Mutational analysis of a nanobody designed against a GIY-YIG nuclease family protein

Target, a GIY-YIG nuclease family protein: MAFYLVRARPRRELVAELSHRLEQGEFHQLRPFGHALTHSLQEARWDSAAREAVWEEEDYCTPPLAQERAAVLDRYFENLRVERVREGEGWQQIASLPSLWEPATNPDGEGARP

Starting nanobody (VHH): QVQLVESGGGLVQAGGSLRLSCAASGSSISPYDMGWYRQAPGKQRDFLAVITTDGRTNYADSVKGRFTISRDNAKNTAYLQMNSLKVEDTAVYYCAALDFFEGFTTYWGQGTQVTVSS

Backbone model:
Amino acid sequence: MAFYLVRARPRRELVAELSHRLEQGEFHQLRPFGHALTHSLQEARWDSAAREAVWEEEDYCTPPLAQERAAVLDRYFENLRVERVREGEGWQQIASLPSLWEPATNPDGEGARP
Amino acid sequence: QVQLVESGGGLVQAGGSLRLSCAASGSSISPYDMGWYRQAPGKQRDFLAVITTDGRTNYADSVKGRFTISRDNAKNTAYLQMNSLKVEDTAVYYCAALDFFEGFTTYWGQGTQVTVSS
Repeated sequence: MAFYLVRARPRRELVAELSHRLEQGEFHQLRPFGHALTHSLQEARWDSAAREAVWEEEDYCTPPLAQERAAVLDRYFENLRVERVREGEGWQQIASLPSLWEPATNPDGEGARP
Repeated sequence: QVQLVESGGGLVQAGGSLRLSCAASGSSISPYDMGWYRQAPGKQRDFLAVITTDGRTNYADSVKGRFTISRDNAKNTAYLQMNSLKVEDTAVYYCAALDFFEGFTTYWGQGTQVTVSS
């Protein structure tokens, strides 16, 4: 079992669909990786300077990530790159980055409207 | 911050058409991708369509071929053309502005009711 730090550029027109499918738990049924992939994408971080999503992925296939890419990642991301890491090291490297999935928080614009 | 107000909803017979508008204020929609979603009573919110800042589109399978999203940055407005409406399309429809500068952040409109009768 191996872990990778993954960096990829989201395909902009597909991000809203991906967000929806994650919320619905649609990838849980993808064995054997579906739960691990769901967790990784839900916890993914956003590197705004690079315009990349970044996460740690647990690898369940040979060659590494092949099934995850074919089933999900290649549809939603381009320029996917990986770096092998120890479990948890990828998350530690990106802990200071904001979440890719920010809650819809309005700073208070609606509160000031009559 | 961008504020969104949907309009154009109402009662329509099955097989009919409606065009929803999403008027933005407080800022331009130019830097945002624009999306449409819907929520029927007792159901989860559904993604319907998105149009990017440069005009690329994506649709949920359930509406592909029947619904068309568009935007007019000069009018600060997004649209959803809905054709061949079915009773199961009955829902509150929400416009959304989608921002990537601080992660994927969604600014929601207030919603407009669409009711499709048989």

The starting site comprises a helical stretch of the target from R12 to Q24, the strand residue W46 and a loop around W101. Binder D33 and R56 form salt bridges with target R12 and E13, respectively, while framework F47 and the CDR3 residues F100 and F104 lie against the helix. Numbering is sequential along each chain and follows no antibody scheme. All structures and binding outcomes here are computed, not measured. Each trial mutates the incumbent, the best design so far.

Trial 1 changes D to T at position 99 and F to S at position 101, and predicted affinity increases. In CDR3, position 99 has no stable target contact in either form, and position 101 only grazes target W46 and S48 before and after. The contacts do not explain the gain, and neither mutation can be credited alone. Both are carried forward.

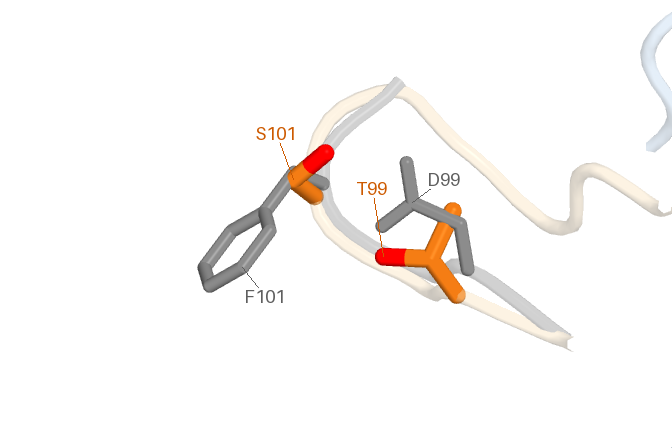
D to T at position 99 and F to S at position 101, with old side chains gray and new ones orange; target residues, blue in close-ups, are too distant to appear here. The close-ups each come from a single predicted structure, whose polar contacts are dashed; the discussion ignores those that don't recur across predictions.

Trial 2, E to D at position 102, leaves predicted affinity about the same. Either acidic side chain merely brushes target W46, S99 and E102. The incumbent stays.

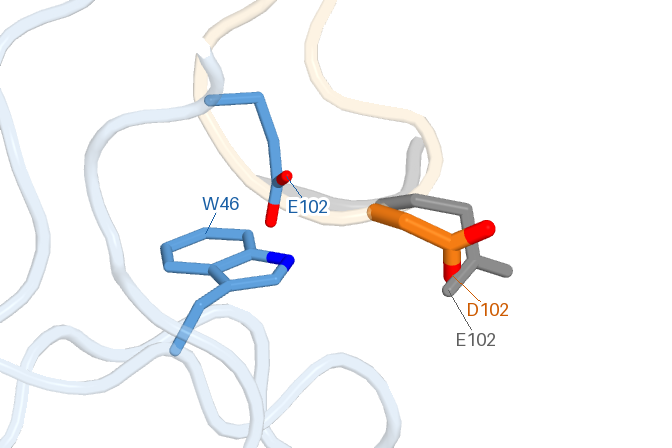
E to D at position 102, beside target W46 and E102.

Trial 3 mutates P to F at position 31 and roughly ties the incumbent by the score. The CDR1 proline skims target R12, and the larger phenylalanine finds no lasting partner, suggesting a peripheral position. Proline is retained.

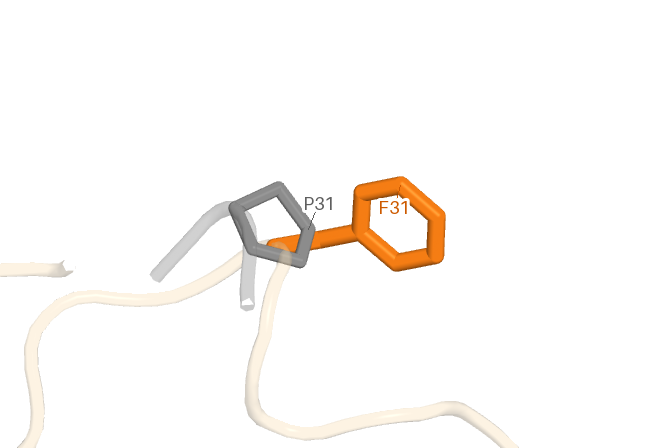
P to F at position 31, with no target residue near enough to draw.

In trial 4, F to L at position 100 is predicted to boost binding. The phenylalanine rests against target P10, V15, W46 and L100. Leucine keeps only the packing with P10 and W46, but its backbone now hydrogen-bonds to W46, as does that of binder S101. A smaller hydrophobic side chain may let the loop settle better against this strand. The variant becomes the incumbent.

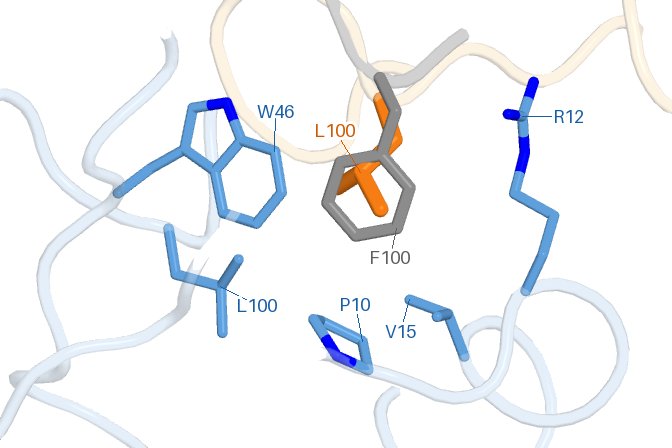
F to L at position 100, among target P10, R12, V15, W46 and L100.

Trial 5 combines L to H at position 100 with G to L at position 103 and is far inferior by the score. In the incumbent, binder L100 meets target P10 and W46, and G103 lightly contacts target W46, S99, L100 and E102. The variant cannot be placed reliably. Added polarity at 100 or bulk at 103 could be responsible, and both mutations are dropped.

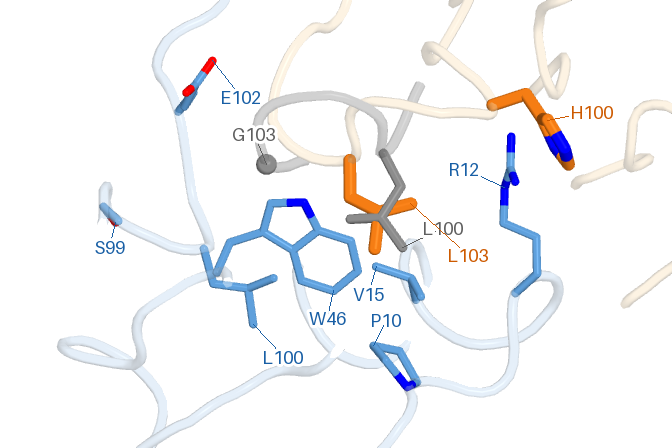
L to H at position 100 and G to L at position 103, overlaid on the incumbent's pose near target P10, W46 and L100.

With T to G at position 106, the trial 6 variant is expected to be a stronger binder. Threonine leans on target A104, whereas glycine makes a backbone-to-backbone hydrogen bond with target T105. Binder Y37, L98 and F104 also gain contact with target P114. Removing the side chain plausibly lets the target's C-terminal segment fit against these hydrophobic residues. The glycine is carried forward.

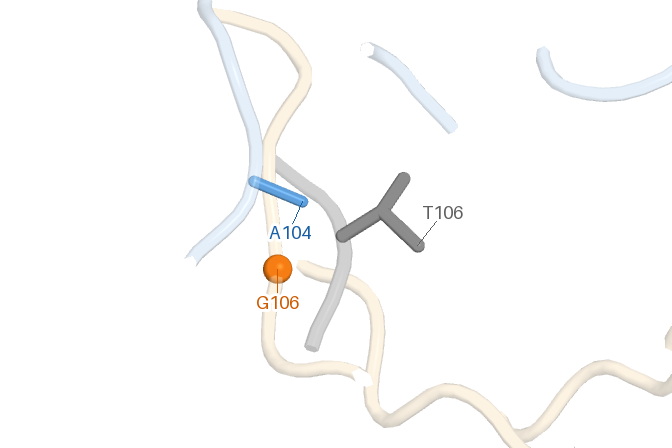
T to G at position 106, next to target A104.

Trial 7 pairs E to S at position 102 with F to A at position 104, and predicted affinity decreases sharply. Position 102 remains marginal. Binder F104 nestles among target V15, A16, S19, W101 and P114, with backbone hydrogen bonds to target L100 and E102; alanine retains only a glancing contact with E102. Binder D46, L100 and T105 also lose packing against target H20, P10 and E102, respectively. Loss of the ring is the likelier cause, though it is not isolated. Neither mutation is kept.

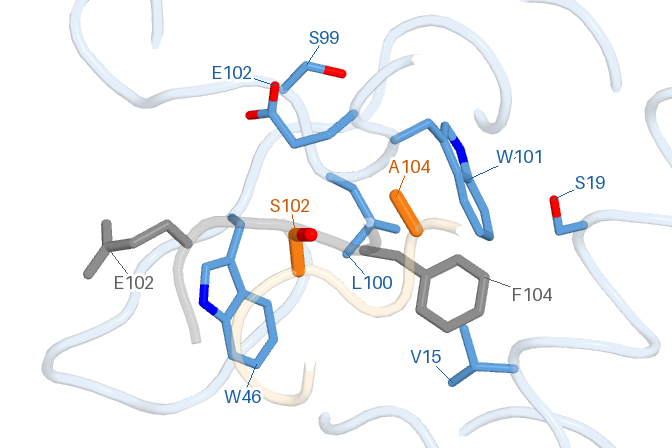
E to S at position 102 and F to A at position 104, with target residues including V15, S19, W46 and W101.

Trial 8, N to S at position 58 with G to N at position 106, is predicted to diminish binding greatly. In CDR2, N58 contacts target L14 and hydrogen-bonds to E17, while the shorter serine meets E13 instead. Position 106 trades its backbone bond with target T105 for contact with A104. Binder L98 and F104 leave target P114, and binder T105 loses its packing with target E102. New framework contacts with target H20 and Q24 apparently do not compensate. Either mutation may contribute, and the incumbent stands.

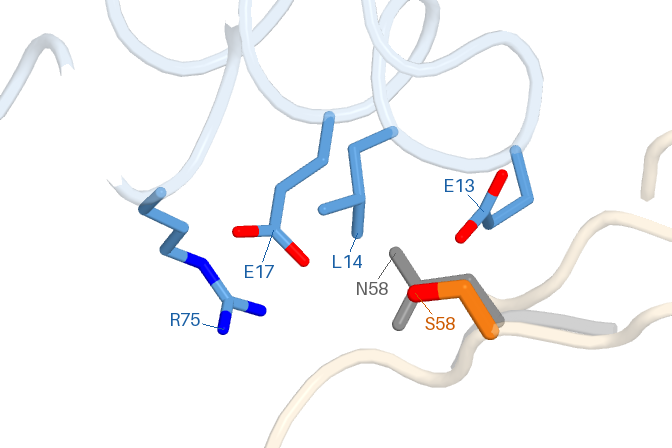
N to S at position 58, with target E13, L14, E17 and R75.

Trial 9 changes S to T at position 101 and T to S at position 105, with little effect on predicted affinity. Position 101 still bonds to target W46 through its backbone, which may explain its tolerance. Serine at 105 stays against target E102 but lacks threonine's hydrogen bond to the P103 backbone, and binder T52 loses its packing with target R12. The pair is not adopted.

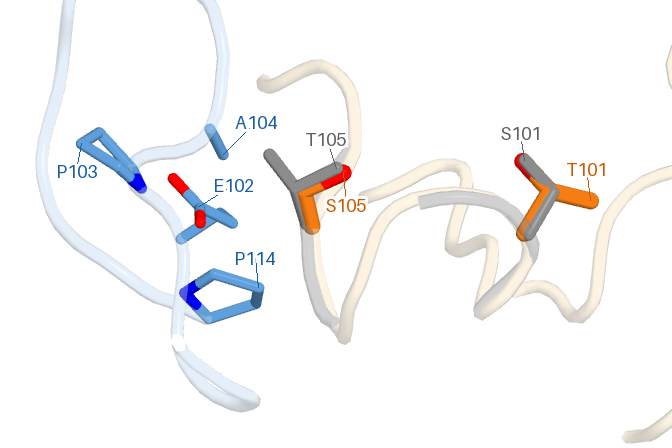
S to T at position 101 and T to S at position 105, with target E102, P103, A104 and P114.

After F to H at position 104 in trial 10, the design is expected to be a much weaker binder. Histidine preserves the backbone bonds and the contacts with target V15, A16 and W101, but loses S19 and P114. Binder Y37 and L98 also part from P114, and binder T105 loses its bond to target P103. This largely nonpolar pocket seems to need more than a smaller, polar ring offers. Phenylalanine stays.

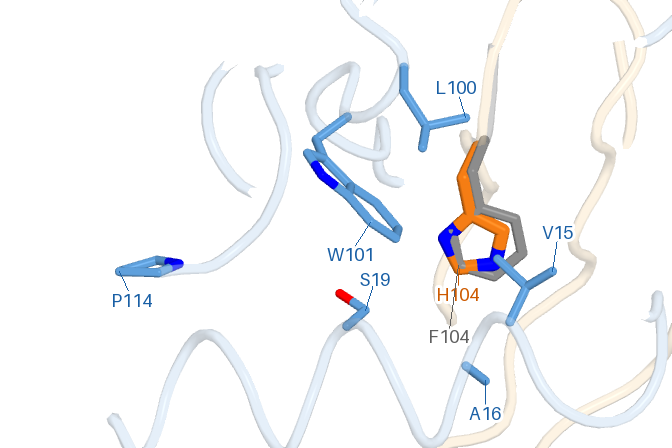
F to H at position 104, among target V15, A16, S19, L100, W101 and P114.

Trial 11 mutates G to F at position 103, and predicted affinity decreases steeply. Glycine only skirts target W46, S99 and L100, and the variant yields no dependable binding geometry. As may be the case with leucine in trial 5, a bulky residue could lack room or disfavor a backbone turn that glycine allows. The mutation is discarded.

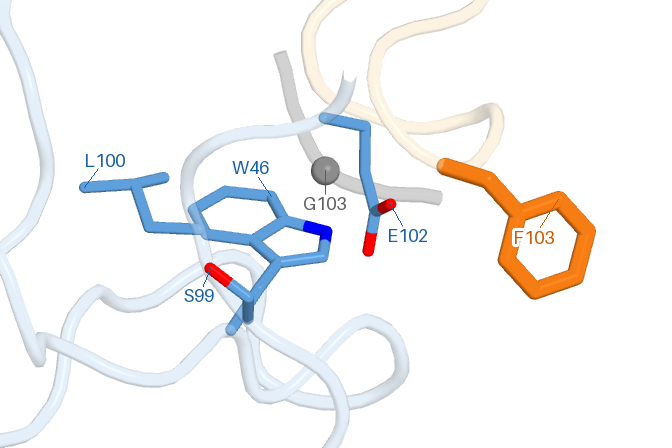
G to F at position 103, superimposed on the incumbent's pose beside target W46, S99, L100 and E102.

Trial 12 tests T to S at position 105 alone and is about level by the score. As in trial 9, contact with target E102 persists, while the bond to target P103 and the packing of binder T52 against target R12 disappear. Those interactions appear dispensable here. The incumbent is unchanged.

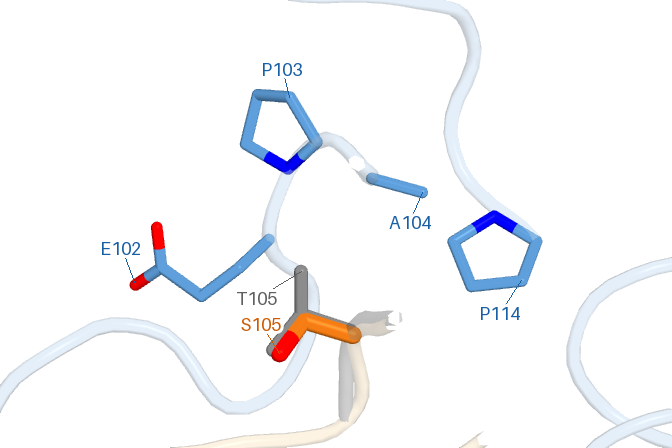
T to S at position 105, near target E102, P103, A104 and P114.

Trial 13 joins E to D at position 102 with G to T at position 106 and is inferior by the score. Position 102 stays at the fringe. Threonine keeps the backbone bond to target T105, so that bond does not require glycine. However, binder Y37 and L98 lose target P114, and binder D46 loses target H20. This fits the idea that glycine aids neighboring packing, although the aspartate may share responsibility. Neither mutation is retained.

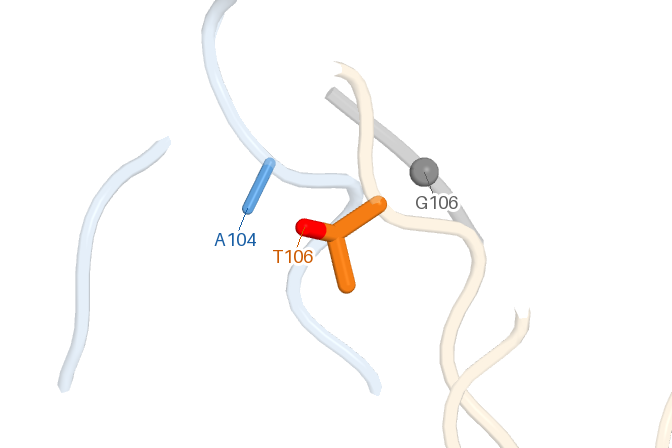
G to T at position 106, beside target A104.

In trial 14, T to I at position 57 leaves predicted binding essentially unchanged. Threonine scarcely reaches target E13 and isoleucine makes no persistent contact, so little seems at stake. Threonine remains.

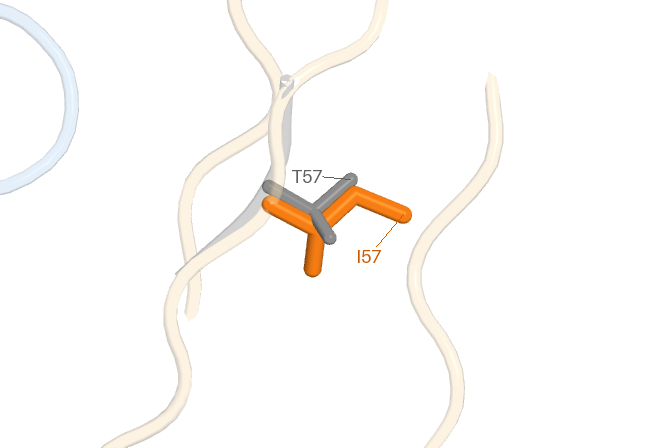
T to I at position 57, with no target residue within drawing range.

Trial 15, T to D at position 52, is predicted to diminish binding severely. Threonine sits against target R12 and E13, and the variant has no trustworthy placement. A negative charge near target E13 and binder D33 could upset the neighboring salt bridges. The incumbent holds.

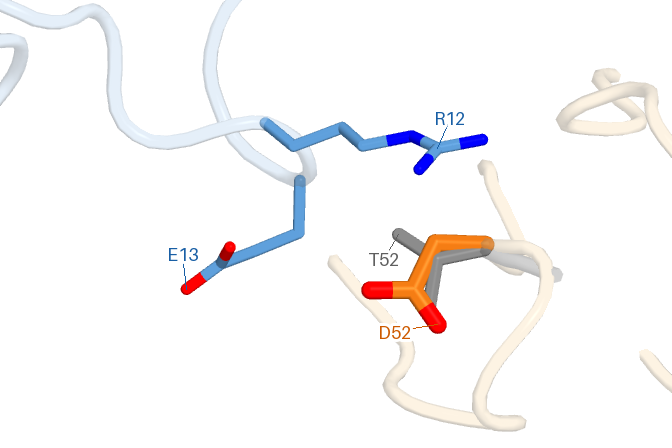
T to D at position 52, overlaid on the incumbent's pose with target R12 and E13.

Trial 16 changes E to D at position 102, and predicted affinity decreases. Faint contacts with target W46 and E102 remain, and one with S48 disappears. This hardly explains why a mutation that is neutral in trial 2 carries a cost now, though the surrounding loop has since changed. Glutamate is kept.

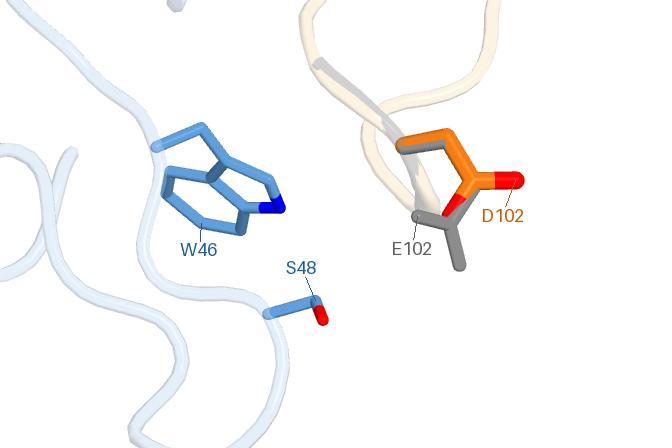
E to D at position 102, near target W46 and S48.

The best design overall comes from trial 6 and is far superior to the start by the score, with a confidently predicted interface. It carries D to T at position 99, F to L at position 100, F to S at position 101 and T to G at position 106.

Final nanobody: QVQLVESGGGLVQAGGSLRLSCAASGSSISPYDMGWYRQAPGKQRDFLAVITTDGRTNYADSVKGRFTISRDNAKNTAYLQMNSLKVEDTAVYYCAALTLSEGFTGYWGQGTQVTVSS

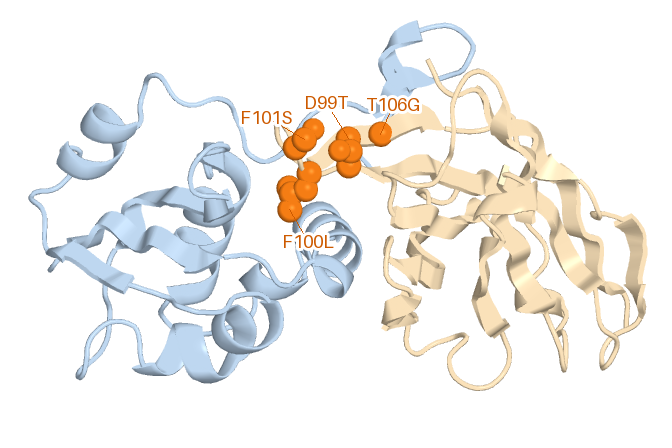
The final complex, with the target pale blue, the binder pale orange and side chains that differ from the start as orange spheres.

The predictions favor a CDR3 that combines hydrophobic packing with backbone hydrogen bonds: phenylalanine at 104 between the target helix, W101 and P114, leucine at 100 against target P10 and W46, and glycine at 103 and 106. Binder Y37, L98 and W108 complete the modelled packing around target P114, while D33, F47 and R56 engage the helix, though none of these is varied. Along that helix, the predictions support an uncharged threonine at 52 and, less directly, a hydrogen-bonding asparagine at 58. Positions 31 and 57 tolerate the mutations tried, and 101 and 105 accept serine or threonine. The predictions disfavor a small or polar residue at 104, bulk at 103, aspartate at 52 or, in the final loop, at 102, and probably added side chains at 106.